Substitutions in a nanobody directed at ferrous iron transport protein A

The nanobody covers a surface of strands and loops on bacterial ferrous iron transport protein A, where aromatic and aliphatic side chains lie among charged ones. Nothing here is measured in the laboratory: both the structures and the effects of substitutions are computed.

Target sequence: MRTSKVRSSSIWIWEEGKVPSRLRERLRPGQRVLLRVLRRLGEGRVLARVMGLQVVLESELPLSVGDTHWAIVGHLGDPIILRLCKAEGRGVDVLG

Starting nanobody: EVQLVESGGGLVQPGGSLRLSCAASGYDVGGLLYGWYRQAPGKGREFVAAITFLGRTRYADSVKGRFTISRDNSKNTVYLQMNSLRAEDTAVYYCAAFDSESPPLSYWGQGTQVTVSS

Predicted starting complex, target first:
Amino acid sequence: MRTSKVRSSSIWIWEEGKVPSRLRERLRPGQRVLLRVLRRLGEGRVLARVMGLQVVLESELPLSVGDTHWAIVGHLGDPIILRLCKAEGRGVDVLG
Amino acid sequence: EVQLVESGGGLVQPGGSLRLSCAASGYDVGGLLYGWYRQAPGKGREFVAAITFLGRTRYADSVKGRFTISRDNSKNTVYLQMNSLRAEDTAVYYCAAFDSESPPLSYWGQGTQVTVSS
Repeated sequence: MRTSKVRSSSIWIWEEGKVPSRLRERLRPGQRVLLRVLRRLGEGRVLARVMGLQVVLESELPLSVGDTHWAIVGHLGDPIILRLCKAEGRGVDVLG
Repeated sequence: EVQLVESGGGLVQPGGSLRLSCAASGYDVGGLLYGWYRQAPGKGREFVAAITFLGRTRYADSVKGRFTISRDNSKNTVYLQMNSLRAEDTAVYYCAAFDSESPPLSYWGQGTQVTVSS
């Protein structure tokens, strides 16, 4: 079986500072988690809330401030890698 | 199954350069996210650089401006060009590959030693 390796739906959280370690402790592989995009930081980076923590995410897909996304925990190490689920739900205060 | 083999390590004087290579083999390896990590004696492993399948790069602050990660998808090889080397860069350097879609979710090489000394 041959599968595509294009990973445009992937989200990366790199181990810099203490917040990624705190997030890792709250996650398990395969877990479904909600991401809320708080602010764009440029170059594919956004500040988001995940499991009650504000973390910097990197994504090759564009993410809009105020949106929410479900994601599945893939790699749980350094980096933490999530896979975006099919689009669903948006932040209700997206205009703020 | 993905296998990663690092090469290019060695002994170099401060201010010198080395180029590390990571050859990936296995099923459909061109779409993986690749990174370089290092571990100095008596320290934990630390992130050095990463490159996505679309070519976006990220670097640890300690190496920005001195190290460059790149990939050659025709050869399934990832490179780390290390310039202006310092004694603090002495470590075993590991190549890693990450697959967010299919287990196993990460692959690691055996490492290559880089020693920077006068």

Numbering is sequential along each chain, not by an antibody scheme. All substitutions are in the binder, and each trial is compared with the parent sequence, the best design up to that point.

After Y27N/L32I/R56Y/R58K in trial 1, the binder is predicted to bind more loosely. In the parent's CDR2, Arg56 hydrogen-bonds to the backbone of target Ser59, while Arg58 lies against target Trp14 and forms salt bridges with Glu16 and Glu58. Lysine keeps the charge but lacks arginine's flat guanidinium group, which may matter here. The variant cannot be placed reliably, so its contacts are unknown.

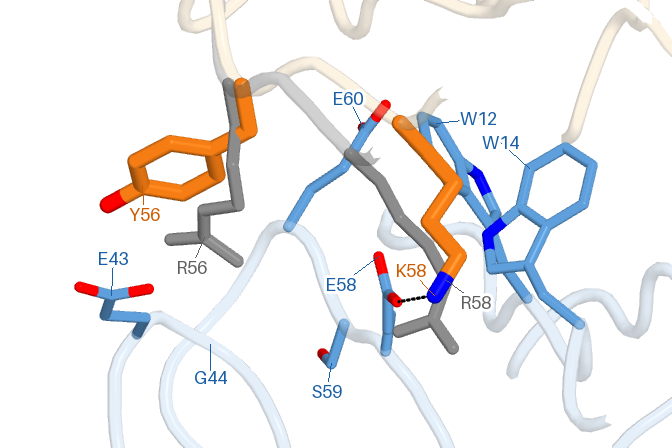
R58K and R56Y near target Trp14, Glu58 and Ser59, with old side chains gray, new ones orange and target residues blue. In every panel, a dashed line is a polar contact in that particular model; some don't hold up in repeat predictions, and the text doesn't count them.

With Y27E/G31T/E101K, trial 2 is predicted to bind less tightly and yields no dependable model. Binder Glu101 in CDR3 originally touches target Arg7 and Arg83, so lysine may bring charge repulsion. CDR1 also gives up Tyr27, which rests against target Arg2.

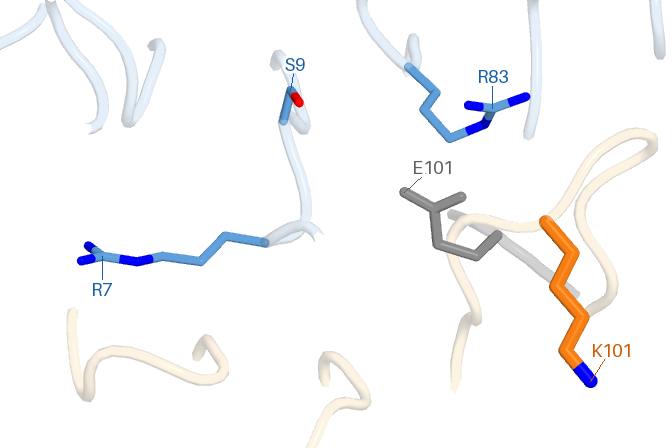
E101K with target Arg7, Ser9 and Arg83.

Adding R58V/S100D/L105N in trial 3 is expected to weaken binding. Valine cannot form the salt bridges of binder Arg58, and asparagine is a polar replacement for Leu105, which lies on target Gly74 and His75. Binder Ser100, hydrogen-bonded to target Ser10, becomes charged. Without a trustworthy complex, these remain candidate explanations.

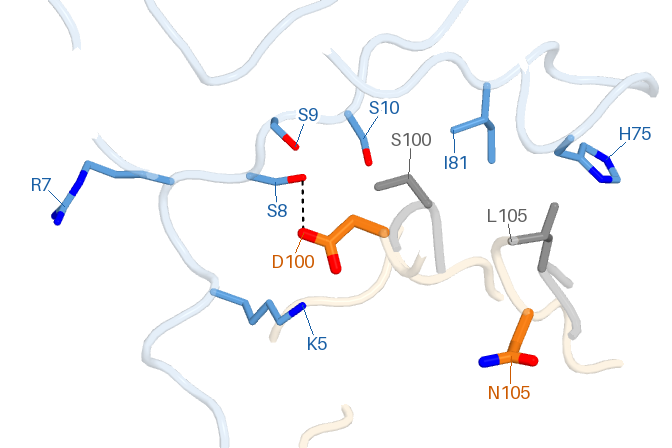
S100D and L105N near target Ser10, His75 and Ile81.

Trial 4, L32T/F53W/R56E/R58F, lowers the predicted affinity, again leaving the binder's position uncertain. CDR2 loses two positive charges and gains a negative one, plausibly a poor match for target Glu16, Glu58 and Glu60.

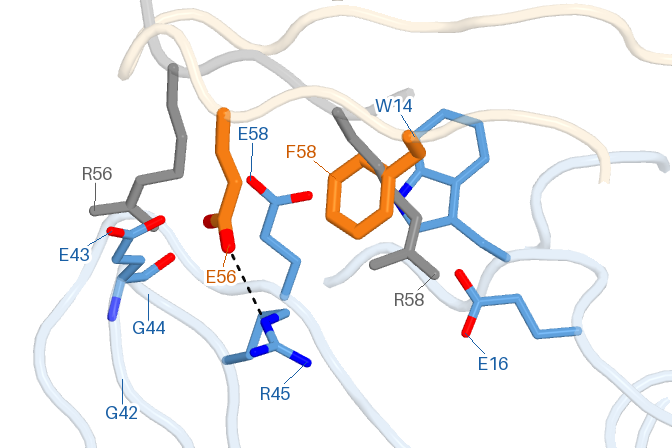
R58F and R56E near target Trp14, Glu16 and Glu58.

For F53L/S100L/P104F in trial 5, predicted binding goes up. Binder Ser100 offered a hydrogen bond to target Ser10; leucine bonds there through its backbone and adds contact with Trp12 and Ile81. Binder Phe104 reaches target Gly74, His75, Ile81 and Arg83, where proline had no lasting contact. The binder shifts, Leu53 engages less than phenylalanine did, and Asp99 loses its salt bridges to target Lys5 and Arg7. The added nonpolar contact presumably outweighs these losses. All three substitutions enter the parent sequence.

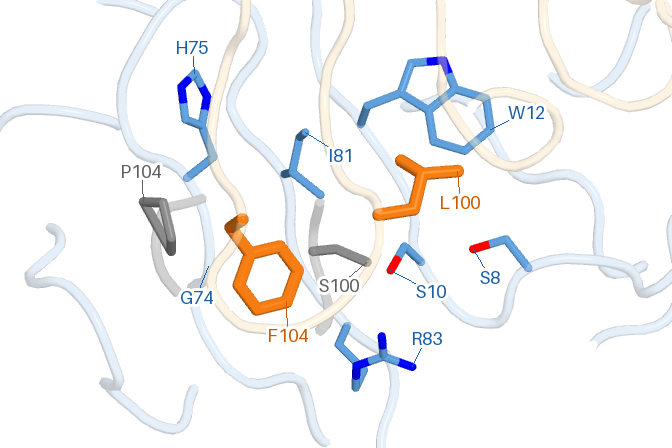
S100L and P104F near target Ser10, Trp12, Gly74 and Ile81.

After Y27V/R58K/S106A in trial 6, the modelled binding is looser, and no reliable complex emerges. Binder Tyr27 and Ser106 only graze the target, so the likeliest cause is replacing Arg58, which still bridges target Glu16 and Glu58.

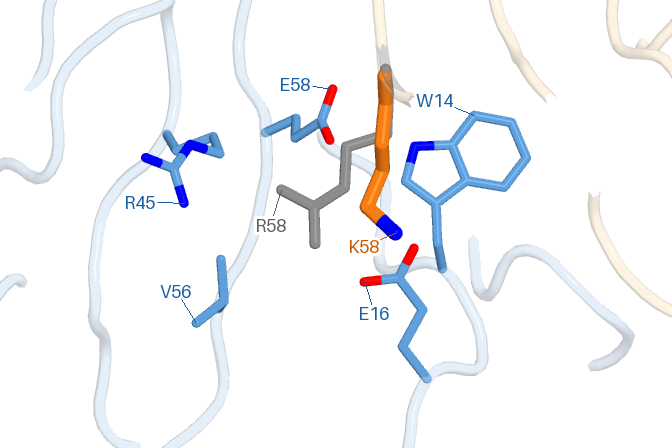
R58K near target Trp14, Glu16 and Glu58, with the variant superimposed on the parent's pose.

Once L33F/L54M/E101K is introduced in trial 7, the binder is predicted to bind far less tightly. Binder Leu33 fits against target Trp12 and Trp14, where a ring may be too bulky, and Leu54 touches target Arg7 and Glu60. Lysine also cannot keep the salt bridge that binder Glu101 now forms with target Arg83. The variant's placement is too uncertain to check these ideas.

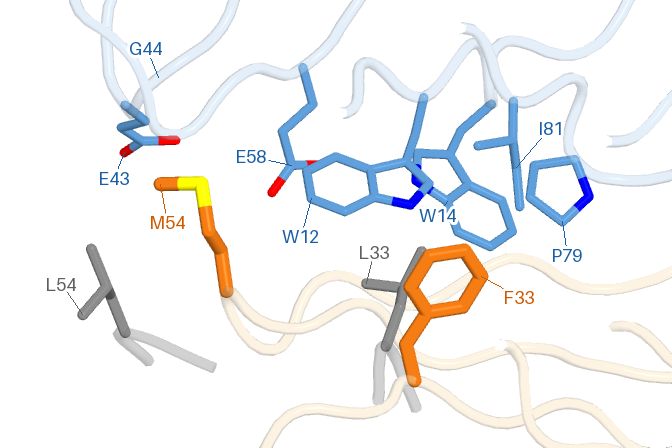
L33F and L54M near target Trp12, Trp14 and Glu58.

Adding V29S/G30S/L53R in trial 8 is expected to tighten binding. Binder Leu53 only brushes the target, whereas arginine forms a salt bridge with target Glu60 and a hydrogen bond to the Val6 backbone. Binder Thr52 lets go of Glu60. Neither CDR1 position makes steady contact before or after, so the new charge pair is the most plausible source of the gain. The set is carried forward.

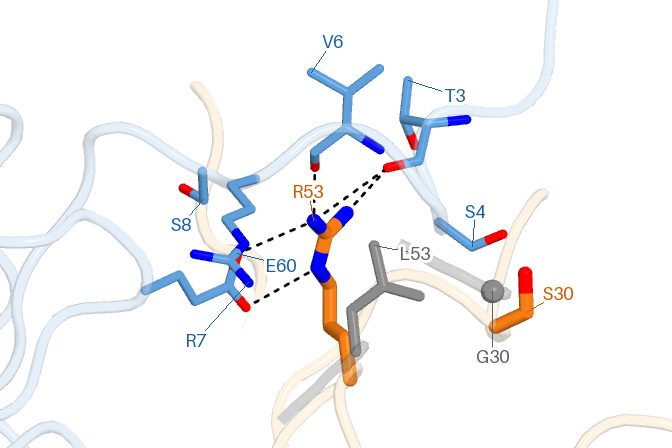
L53R and G30S near target Val6, Arg7 and Glu60.

Trial 9, R53Q/R58I/P103M, sharply lowers the predicted affinity and gives no credible binding geometry. Binder Pro103 has little contact to lose, but neither glutamine nor isoleucine can replace the arginines' salt bridges to target Glu60, Glu16 and Glu58, which probably explains the drop.

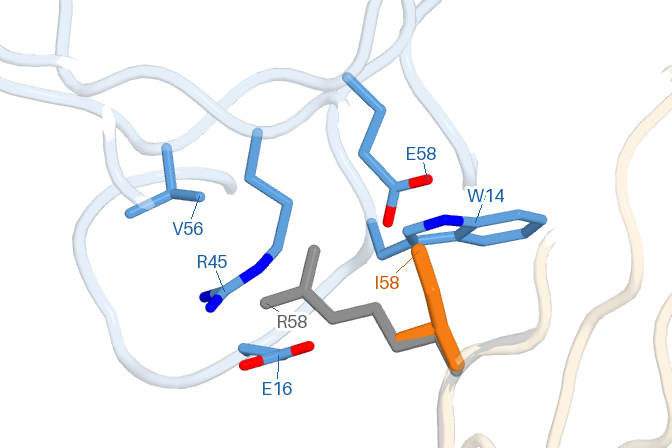
R58I near target Trp14, Glu16 and Glu58, with the variant overlaid on the parent's pose.

For L32F/S102N/P103I/S106V in trial 10, predicted binding rises. Where proline skimmed target Gly74, binder Ile103 nestles against Ile72, Gly74, Ile81, Leu82 and Arg83. It also makes a backbone-to-backbone hydrogen bond with target His75, perhaps because isoleucine has the amide hydrogen that proline lacks. Binder Val106 meets His75 more fully than serine did, and Phe104 moves from target Ile81 and Arg83 toward Pro29. Binder Phe32 and Asn102 make no steady contact. All four substitutions are kept.

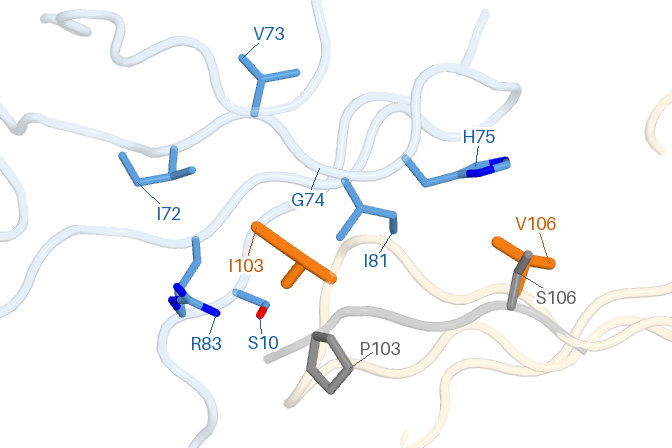
P103I and S106V near target Ile72, His75 and Ile81, with the previous binder laid onto the new pose.

After S30R/L100N/I103F/V106H in trial 11, the computed binding is much looser. Binder Asn100 hydrogen-bonds to target Ser8 but abandons leucine's contacts with Ser10, Trp12 and Ile81. Binder Phe103 holds none of isoleucine's contacts, suggesting that the ring does not fit, and Arg30 finds no partner. A new hydrogen bond from binder His106 to target His75 does not appear to compensate.

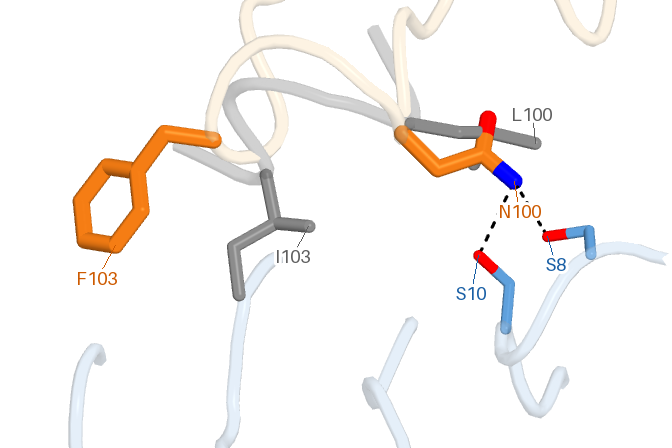
I103F and L100N with target Ser8 and Ser10, the parent being laid onto the variant's pose.

With D28T/G31I/T52S/E101D, trial 12 is predicted to bind more tightly, although the substituted residues' contacts do not explain why. Binder Thr28 and Ile31 stay clear of the target, Ser52 touches target Trp12 as threonine did, and Asp101 loses a backbone hydrogen bond to target Arg83. The benefit may be indirect, since binder Phe32 now settles against target Ser10, Trp12 and Ile81. This variant becomes the parent sequence.

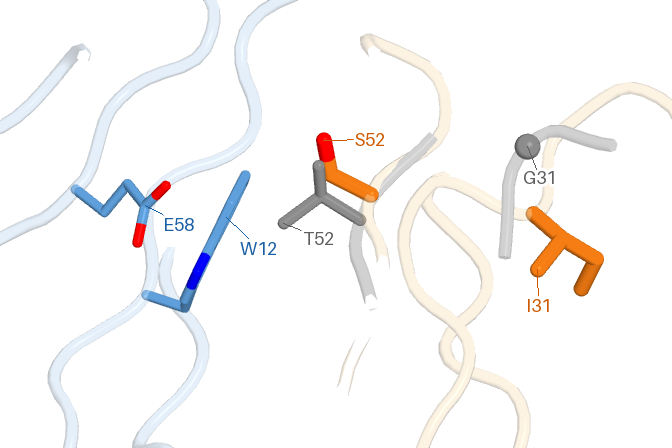
T52S and G31I with target Trp12 and Glu58.

Adding R53K/F98W/L100I/I103V in trial 13 is expected to make binding far weaker, conservative as each substitution is. Binder Lys53 loses the salt bridge to target Glu60, Ile100 loses leucine's hold on target Arg83, and the shorter Val103 no longer reaches target Ile72. Binder Trp98 touches target Pro79 and Ile81 just as phenylalanine did. Side-chain reach and branching seem to matter.

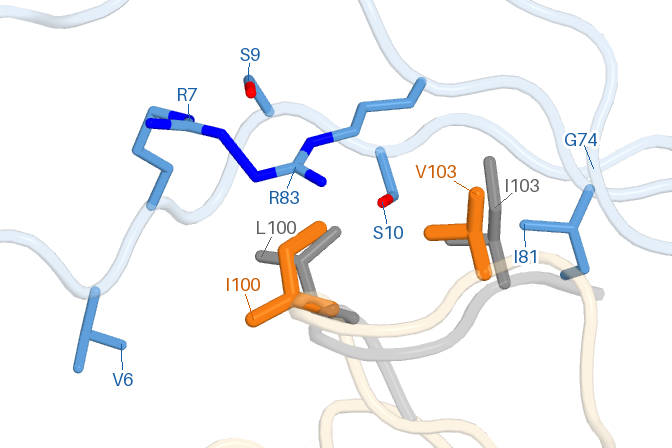
I103V and L100I near target Ser10, Gly74, Ile81 and Arg83.

Trial 14, F32Y/S52Y/F98Y/F104L, greatly lowers the predicted affinity. Binder Tyr32 leaves target Ser10, Trp12 and Ile81 for Ser8, possibly because its hydroxyl suits that largely nonpolar site poorly. Binder Leu104 loses target Gly30, while Tyr98 keeps the old contacts. Binder Tyr52 gains hydrogen bonds to target Trp14 and Glu58, but Arg56 loses its bond to the Ser59 backbone.

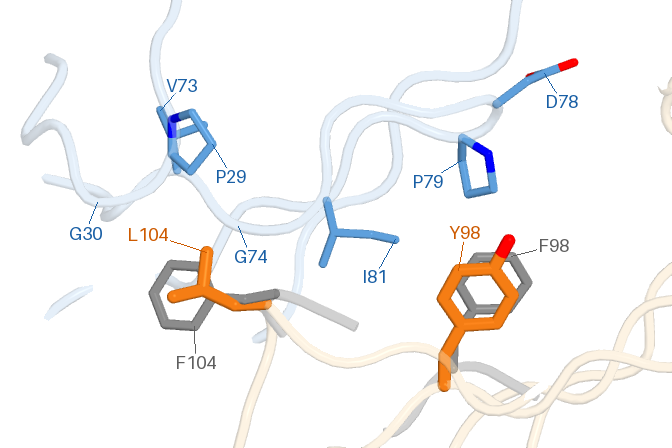
F104L and F98Y near target Pro29, Gly30, Pro79 and Ile81.

For L33I/L100I/I103D/F104S in trial 15, predicted binding falls steeply. The binder shifts, with Ile33 losing target Trp14 and Ile100 moving from target Ser10 to Ser8. Binder Asp103 retains only a glancing touch on target Arg83, and Ser104 has no lasting contact. Small polar side chains seem unable to cover the surface around target Gly74.

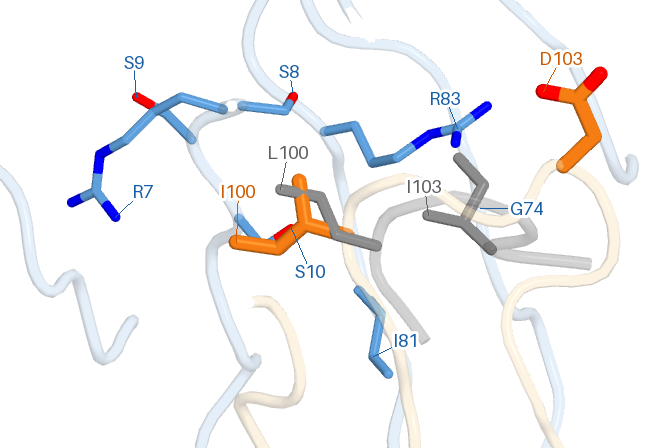
L100I and I103D near target Ser10, Gly74, Ile81 and Arg83.

After F32L/L33Y/R58K/L100I in trial 16, the binder is predicted to bind far more loosely. Binder Leu32 loses target Ser10 and Ile81, Tyr33 trades target Trp14 for a hydrogen bond to Glu58, and Ile100 again drifts to target Ser8. Binder Lys58 stays on Trp14 but forms no salt bridge with Glu16, consistent with a need for arginine.

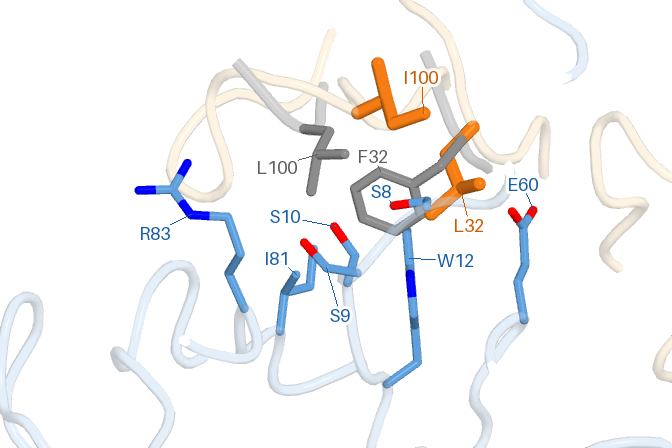
F32L and L100I near target Ser8, Ser10, Trp12 and Ile81.

The best design overall comes from trial 12 and retains the gains of trials 5, 8 and 10. Its interface is modelled with confidence, and its predicted binding is far better than that of the starting nanobody.

Final sequence: EVQLVESGGGLVQPGGSLRLSCAASGYTSSIFLYGWYRQAPGKGREFVAAISRLGRTRYADSVKGRFTISRDNSKNTVYLQMNSLRAEDTAVYYCAAFDLDNIFLVYWGQGTQVTVSS

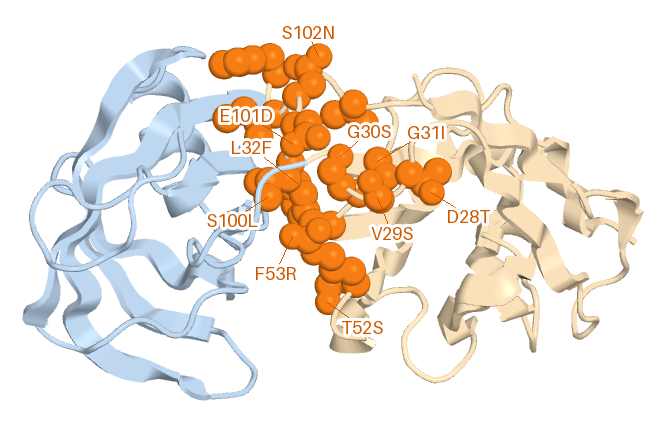
The final complex, with the target pale blue, the binder pale orange and side chains that differ from the start as orange spheres.

Because substitutions come in groups, the preference at any one position is an inference. The predictions favor closely fitted nonpolar binder side chains: Phe32 against target Trp12 and Ile81, Leu33 against Trp12 and Trp14, and Leu100 against Ser10 and Arg83. In the binder, Ile103 covers target Ile72, Gly74 and Ile81 while bonding to the His75 backbone, Phe104 covers Pro29 and Gly30, and Phe98 and Val106 add contact with Pro79 and His75, respectively. Along the target's acidic edge, the predictions favor binder arginines, with Arg53 pairing with Glu60, Arg56 bonding to the Ser59 backbone and Arg58 spanning Trp14 and Glu16. They disfavor variants that replace Arg53 or Arg58, even with lysine, put lysine at binder position 101 near target Arg83, or change the size, branching or polarity of binder residues 32, 33, 100, 103 and 104 in the final design.